# A nanobody against an HxlR-type helix-turn-helix protein

The starting design was a 118-residue nanobody set against an HTH hxlR-type domain-containing protein, of which the target sequence may be only one domain. Every structure and outcome described here came from computation, not from experiment.

Target: MEKVKTESFVLCPKFEKSFSILGKKWNGLIIDVLLERGPQRFGELKEKIPMLSDRVLVERLKELEAEGIITKAVRCGEGNRLEYFLTEKGEDLQLAMEQIQHWAEKWVKDEECS

Starting nanobody: QVKLEESGGGLVQAGGSLRLSCAASGSGIKLSAMGWFRQAPGKEREFVADITMHRGLTYYADSVKGRFTIYRDNYKNTVYLQMNSLKPEDTAVYYCNAISLDTGEAYWGQGTQVTVSS

The predicted pose of the binder on its target:
Amino acid sequence: MEKVKTESFVLCPKFEKSFSILGKKWNGLIIDVLLERGPQRFGELKEKIPMLSDRVLVERLKELEAEGIITKAVRCGEGNRLEYFLTEKGEDLQLAMEQIQHWAEKWVKDEECS
Amino acid sequence: QVKLEESGGGLVQAGGSLRLSCAASGSGIKLSAMGWFRQAPGKEREFVADITMHRGLTYYADSVKGRFTIYRDNYKNTVYLQMNSLKPEDTAVYYCNAISLDTGEAYWGQGTQVTVSS
Repeated sequence: MEKVKTESFVLCPKFEKSFSILGKKWNGLIIDVLLERGPQRFGELKEKIPMLSDRVLVERLKELEAEGIITKAVRCGEGNRLEYFLTEKGEDLQLAMEQIQHWAEKWVKDEECS
Repeated sequence: QVKLEESGGGLVQAGGSLRLSCAASGSGIKLSAMGWFRQAPGKEREFVADITMHRGLTYYADSVKGRFTIYRDNYKNTVYLQMNSLKPEDTAVYYCNAISLDTGEAYWGQGTQVTVSS
């Protein structure tokens, strides 16, 4: 029997890089909170992702900033309150995150969520 | 330098409406977001609404959701806040805010008074 020739598969390096960022549970959740709720202070992110420790949150925010997905600014009236914002690069994840949410609403059952 | 000019404040009866506007000017500065904060006498300045300049994503404080609408001019750095169903607790000085895309630096307007009488 002769083998049927198939088209070779080459993993896209850009797509692989994207999942090195988005494939981390906390990175996707942080991005989703910022897409849904807008600019957030550090404590507001902790409130919305309570399982995430302070140390890990600091580390993830640094990673997302280094990747150009988020930035920070001081914007509150009283005191110097640092807020985290999505960049244009981060905002462009909106449609992808919406599709993941749509998929999750369809396929993930309530009893799987603990 | 970015300069923010607010207008549209005033006195209105409860249940009424006002529209605030804020025009940003300054050469060569790109903005990532514009929005509104407010400060009532004796209180801290609080967030009201934001809009992003790239995709036009909007965000609201819970206290104003469904009553206030932020939107922007399609081709200018001008944002508007449509305030409907106004309540006396909306009485405050409303400040325009802008965030520099390049530096994250915040710019503030001088504020416009909104007074809602009962």

Numbering runs sequentially along each chain and follows no antibody scheme. The binder's CDR2 lay against a target helix bearing Glu88, Glu91, Asp92 and Gln94, while its Tyr59 reached the end of another helix, around target Leu35. CDR3 covered the target's strand residues Ala73 and Phe85. Target Arg75, in a loop, formed a salt bridge with binder Asp50 and was surrounded by binder Phe37, Asn97, Ile99 and Trp108. This was the first working design.

## Leu57→Gln/Tyr59→Trp/Ile99→Val/Leu101→Ala

In CDR2, Leu57 rested on target Glu91, and Tyr59 hydrogen-bonded to the backbone of target Leu35 while lying along Leu35 to Gly38. In CDR3, Ile99 touched target Ala73, Arg75 and Phe85, and Leu101 touched Glu88.

On this prediction, the four replacements would make binding much weaker, and they were dropped. The binder had no reliable placement. Trimming CDR3 while altering CDR2 may have loosened both, but no single replacement could be blamed.

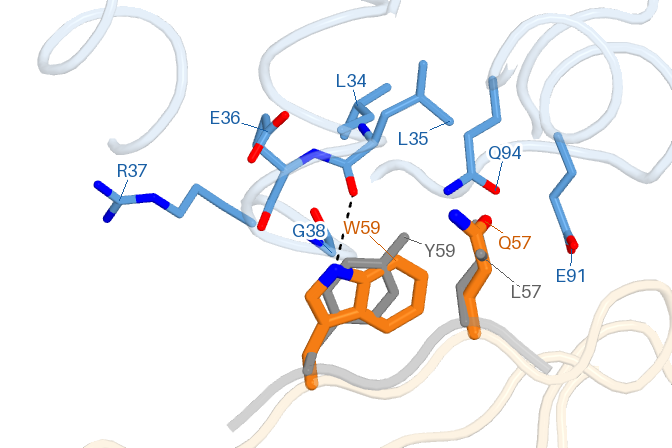
Binder Tyr59→Trp and Leu57→Gln near target Leu35 to Gly38 and Glu91, with old side chains gray, new ones orange and target residues blue. Each close-up shows one of several predicted models, with close polar atoms joined by dashes; the text goes by what most predictions agree on, which may be fewer bonds.

## Leu57→Arg

This design changed only the CDR2 leucine that leaned on target Glu91.

The arginine form was predicted to perform far worse than the working design, so leucine stayed. No trustworthy pose emerged. A positive charge beside a glutamate looks attractive, but the position probably needed compact nonpolar packing that a long, charged side chain could not supply.

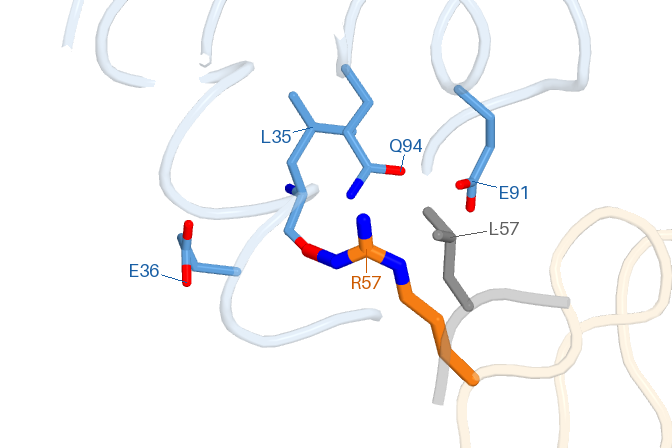
Binder Leu57→Arg with target Leu35, Glu36, Glu91 and Gln94.

## Thr52→Ile

Thr52, in CDR2, both touched target Glu91 and hydrogen-bonded to it.

The variant was expected to bind far less tightly than the working design and was set aside. Its position on the target was uncertain. Isoleucine branches like threonine but has no hydroxyl, so the likely cost was an unreplaced hydrogen bond.

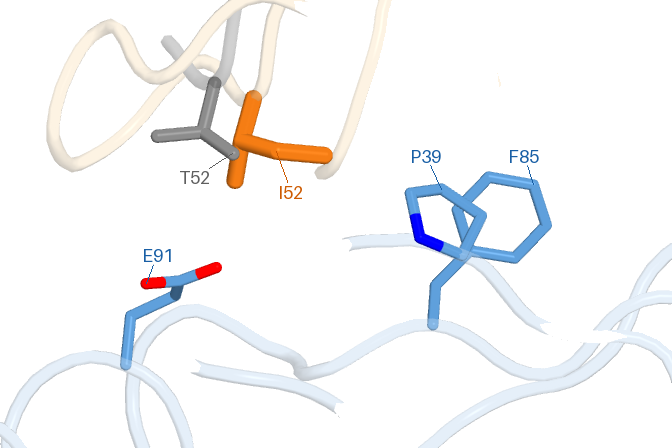
Binder Thr52→Ile with target Pro39, Phe85 and Glu91.

## Thr52→Ser/His54→Phe/Leu101→Ala/Gly104→Leu

Next to Thr52 and its bond to target Glu91, binder His54 lay on Glu88, Glu91 and Asp92, hydrogen-bonding to the last. In CDR3, Leu101 met target Glu88, and Gly104 only grazed Lys72 and Ala73.

Predicted engagement with the target faded, and the working design stood. There was no dependable pose to inspect. Phenylalanine cannot make histidine's bond to Asp92, which may have mattered, although the other replacements could equally have contributed.

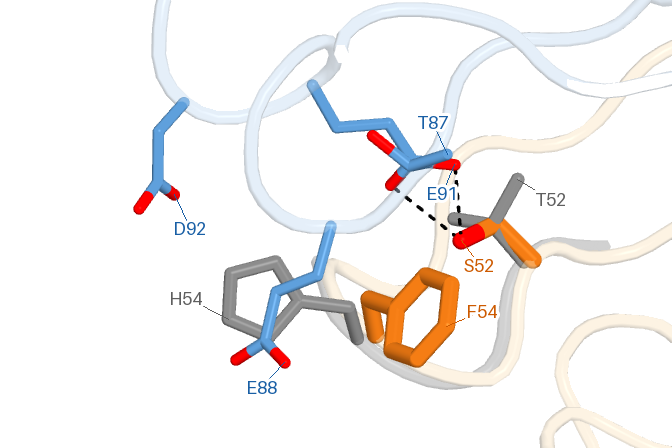
Binder His54→Phe and Thr52→Ser with target Thr87, Glu88, Glu91 and Asp92.

## Tyr59→His

Tyr59 spread across target Leu35, Glu36, Arg37 and Gly38, with a hydrogen bond to the Leu35 backbone.

By the prediction, histidine would weaken binding greatly, and it was not kept. The complex could not be modelled with confidence. Histidine is aromatic and polar too, but it is shorter and probably could not both cover this surface and reach the backbone.

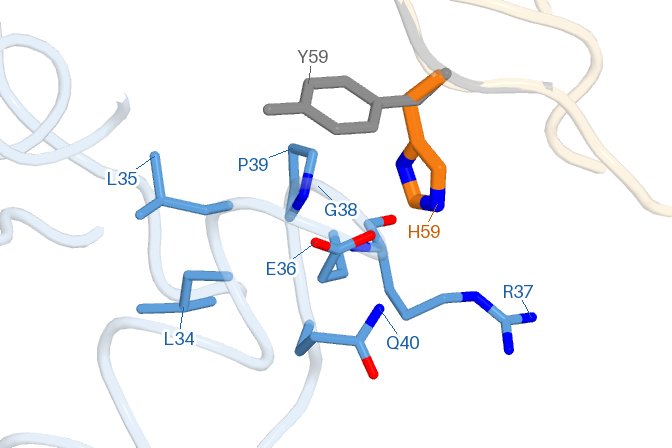
Binder Tyr59→His, overlaid on the earlier pose, with target Leu34 to Gln40.

## Ser32→Leu/His54→Tyr/Arg55→Lys/Leu101→Lys

Ser32, in CDR1, barely reached target Glu91. His54 bonded to target Asp92, and Leu101 rested on Glu88. Arg55, in CDR2, formed a salt bridge with target Asp92, a hydrogen bond to Gln94 and a backbone hydrogen bond to Glu91.

This form performed better in the prediction and became the working design. Leu32 now packed against target Phe85, and Lys101 added a salt bridge to Glu88. Tyr54 preserved the histidine's contacts, while Lys55 kept those to Glu91 and Asp92 but lost Gln94. A like-charge approach between binder Glu44 and target Glu78 also disappeared. Extra hydrophobic contact and better charge pairing plausibly helped, but the credit belonged to the set.

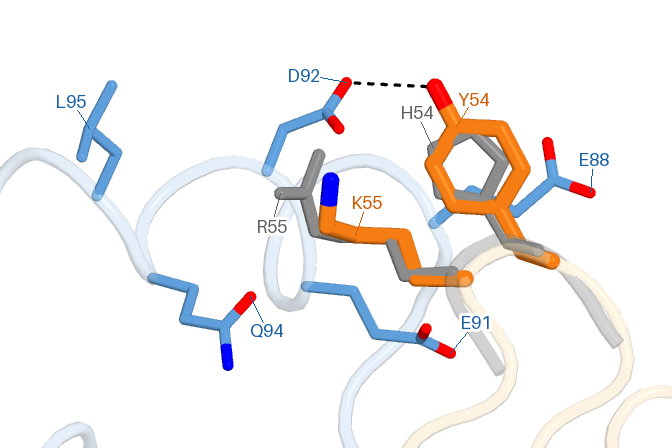
Binder His54→Tyr and Arg55→Lys with target Glu88, Glu91, Asp92, Gln94 and Leu95.

## Tyr59→Arg

In the new working design, Tyr59 still lay along target Leu35 to Gly38 and bonded to the Leu35 backbone.

The variant was computed to bind much less tightly, so tyrosine remained. The pose shifted, and Arg59 instead touched target Pro39, bonded to its backbone and formed a salt bridge with Glu83, close to the like-charged Arg75. These new contacts apparently could not make up for the tyrosine's fit at the helix end.

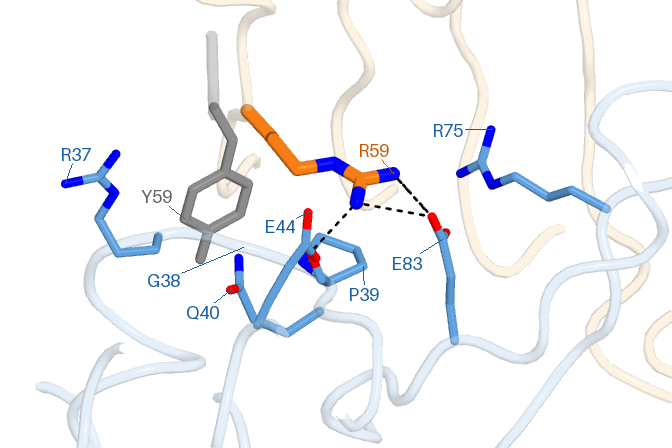
Binder Tyr59→Arg with target Arg37 to Gln40, Arg75 and Glu83.

## Ile99→Ser

Ile99, in CDR3, sat among target Ala73, Arg75 and Phe85.

Modelled engagement fell sharply, and the replacement was discarded. No convincing pose was found. A methyl group, an aromatic ring and the carbon stem of an arginine make a largely nonpolar patch, which small, polar serine probably left unfilled.

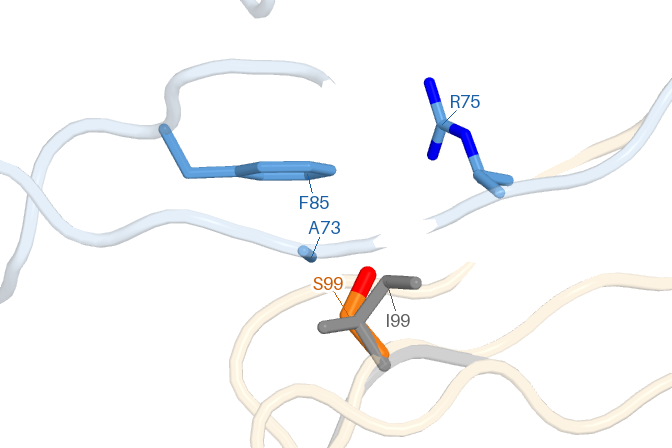
Binder Ile99→Ser, overlaid on the earlier pose, with target Ala73, Arg75 and Phe85.

## Gly104→Asn

With no side chain, this CDR3 glycine only brushed the target strand at Lys72, Ala73 and Val74.

On this prediction, asparagine would make binding stronger, and it joined the working design. Asn104 hydrogen-bonded to target Thr71 and to the Lys72 backbone, and packed against Ala73. A short amide can both donate and accept hydrogen bonds, which likely suited the exposed polar groups of the strand.

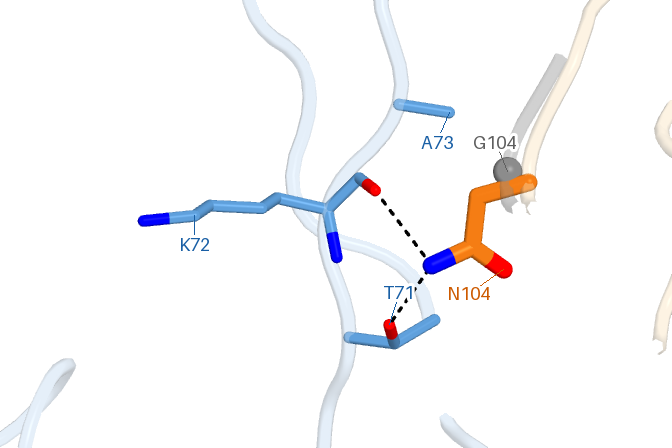
Binder Gly104→Asn with target Thr71, Lys72 and Ala73.

## Asp50→Tyr

Asp50, at the start of CDR2, formed the salt bridge with target Arg75.

The tyrosine form was predicted to perform worse than the working design, so aspartate stayed. Tyr50 touched target Pro39, but the salt bridge was gone, and Arg75 also lost its hydrogen bond from binder Asn97 and its contact with Ile99. The aspartate had probably held the arginine in place for those neighbors.

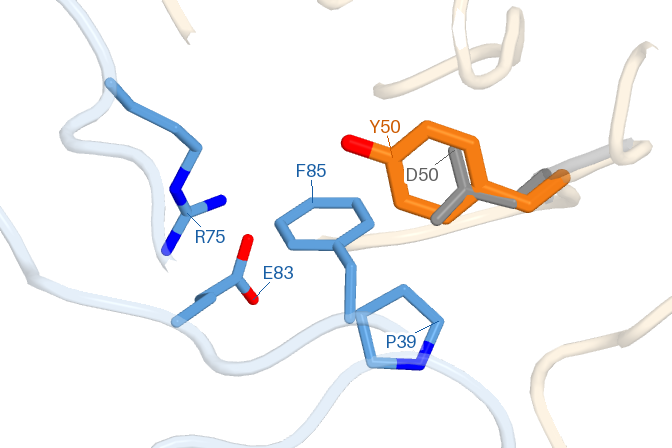
Binder Asp50→Tyr with target Pro39, Arg75, Glu83 and Phe85.

## Leu57→Phe/Ile99→Arg/Asn104→Gln/Ala106→Tyr

Leu57 touched target Glu91, Ile99 filled the patch beside Phe85, and Asn104 bonded to Thr71 and Lys72. Ala106, also in CDR3, rested against target Arg75.

This variant was expected to bind far less tightly and was dropped. It could not be placed reliably. Every replacement added bulk, and Arg99 would have brought positive charge near target Arg75, so crowding or repulsion was plausible, though neither was isolated.

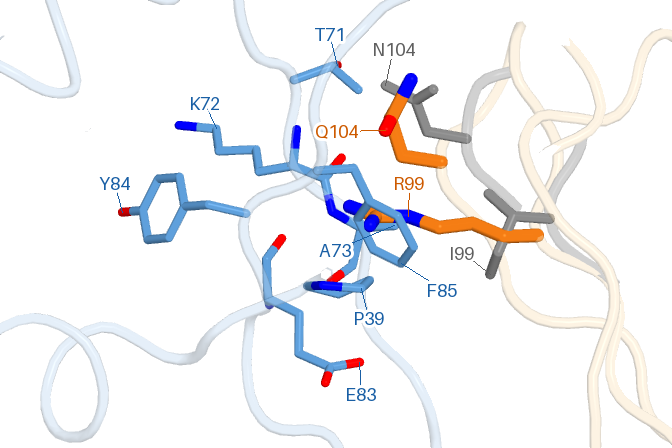
Binder Asn104→Gln and Ile99→Arg, overlaid on the earlier pose, with target Thr71 to Ala73, Glu83 and Phe85.

## Thr52→Ile/Tyr54→Phe/Leu57→Val/Tyr59→Arg

All four positions lay in CDR2. Thr52, Tyr54 and Tyr59 hydrogen-bonded to target Glu91, Asp92 and the Leu35 backbone, respectively, while Leu57 leaned on Glu91.

Predicted engagement dropped steeply, and none of the replacements was kept. The binder adopted a different pose. Ile52 met target Pro39 and Arg75, Phe54 moved to Leu35 and Glu91, and Val57 scarcely reached Arg37 and Gly38. Arg59 paired with target Glu83 and bonded to the Cys76 backbone, but pressed against positive Arg75. Losing the hydroxyls probably removed bonds that had oriented CDR2.

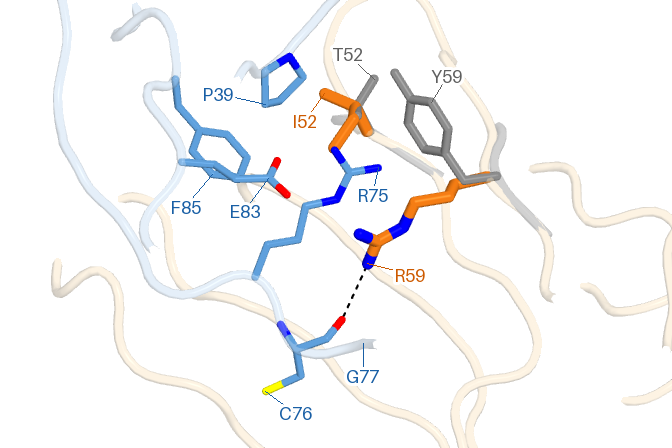
Binder Tyr59→Arg and Thr52→Ile, with the earlier binder overlaid on the new pose, near target Pro39, Arg75, Cys76, Glu83 and Phe85.

## Thr52→Tyr

Thr52 still had target Glu91 as its partner, through packing and a hydrogen bond.

By the prediction, tyrosine would strengthen binding, and it entered the working design. Tyr52 packed against target Pro39, Phe85, Leu86 and Glu91, and hydrogen-bonded to the Leu86 backbone. Binder Ala33 gained contact with target Phe85, and Asn97 replaced Ala106 in packing against Arg75. Unlike isoleucine, tyrosine seemed to offer both a larger packing surface and a substitute hydrogen bond.

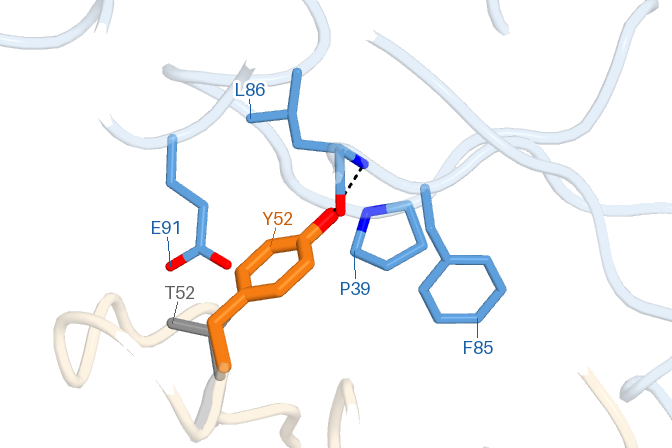
Binder Thr52→Tyr with target Pro39, Phe85, Leu86 and Glu91.

## Asn97→Lys

Asn97, in CDR3, lay against target Arg75 and hydrogen-bonded to it.

The lysine form performed far worse in the prediction, so asparagine was retained. No credible pose remained. Lysine's side chain cannot accept a hydrogen bond from arginine, and its positive charge was likely repelled.

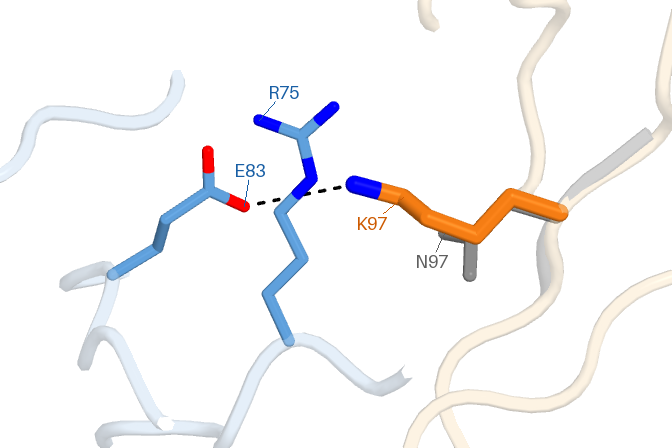
Binder Asn97→Lys with target Arg75 and Glu83.

## Tyr52→Ile/Tyr54→Phe/Lys101→Arg/Asn104→Asp

Tyr52 bonded to the target's Leu86 backbone, Tyr54 to Asp92 and Asn104 to Thr71. Lys101 formed the salt bridge with target Glu88.

The variant was computed to bind much less tightly and was not carried forward. Its placement was unresolved. Isoleucine at position 52 had already fared poorly alone and may have contributed again, but the effects of the four replacements could not be separated.

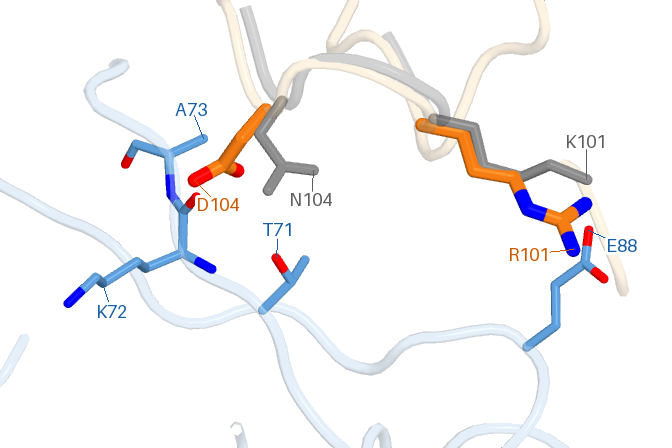
Binder Asn104→Asp and Lys101→Arg, overlaid on the earlier pose, with target Thr71 to Ala73 and Glu88.

## Tyr52→Val

The Tyr52 ring lay among target Pro39, Phe85, Leu86 and Glu91, with a bond to the Leu86 backbone.

Modelled engagement faded markedly, and tyrosine stayed. Val52 touched only target Glu91, and binder Leu57 lost its own contact with that residue. Binder Trp108 gained a hydrogen bond to the target's Cys76 backbone, apparently too little to compensate. Like isoleucine, valine lacked a hydrogen-bonding group, and it probably left the ring's space empty as well.

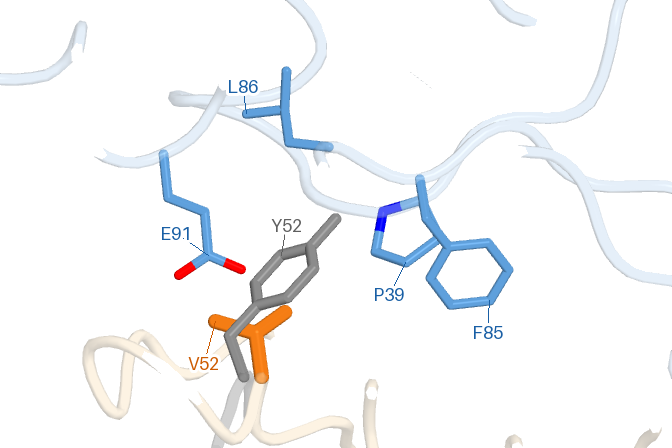
Binder Tyr52→Val with target Pro39, Phe85, Leu86 and Glu91.

## The final design

The best design carried Ser32→Leu/Thr52→Tyr/His54→Tyr/Arg55→Lys/Leu101→Lys/Gly104→Asn. It was predicted to bind far better than the starting nanobody, with a confidently modelled interface, although binder Glu44 again sat close to the like-charged target Glu78.

Final nanobody: QVKLEESGGGLVQAGGSLRLSCAASGSGIKLLAMGWFRQAPGKEREFVADIYMYKGLTYYADSVKGRFTIYRDNYKNTVYLQMNSLKPEDTAVYYCNAISKDTNEAYWGQGTQVTVSS

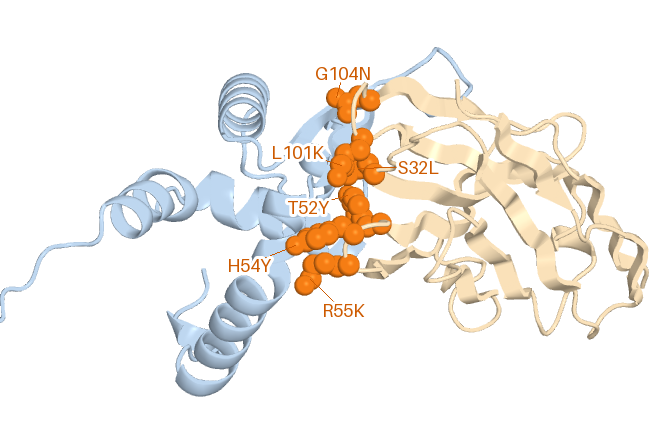
The whole final complex, with the target pale blue, the binder pale orange and side chains that differ from the start as orange spheres.

## What this target wants from a binder

The predictions favored tyrosines that both packed and bonded to the target backbone: binder position 52 beside Phe85 and Leu86, and position 59 along Leu35 to Gly38. They favored nonpolar side chains at 57, against target Glu91, and at 99, beside Phe85, with leucine and isoleucine preferred. Target Arg75 was best served by an acid at binder position 50 and a neutral hydrogen-bond acceptor at 97, and the strand at Thr71 by asparagine at 104.

The acidic helix bearing target Glu88 and Asp92 appeared to suit lysines at binder positions 55 and 101 and a hydrogen-bonding ring at 54, while leucine at 32 added cover on Phe85. These four were never tested singly, so they are less certain.

The predictions disfavored aliphatic side chains at 52, histidine or arginine at 59, arginine at 57 and serine at 99. They also disfavored removing the acid that paired with target Arg75 or placing a positive charge next to that arginine.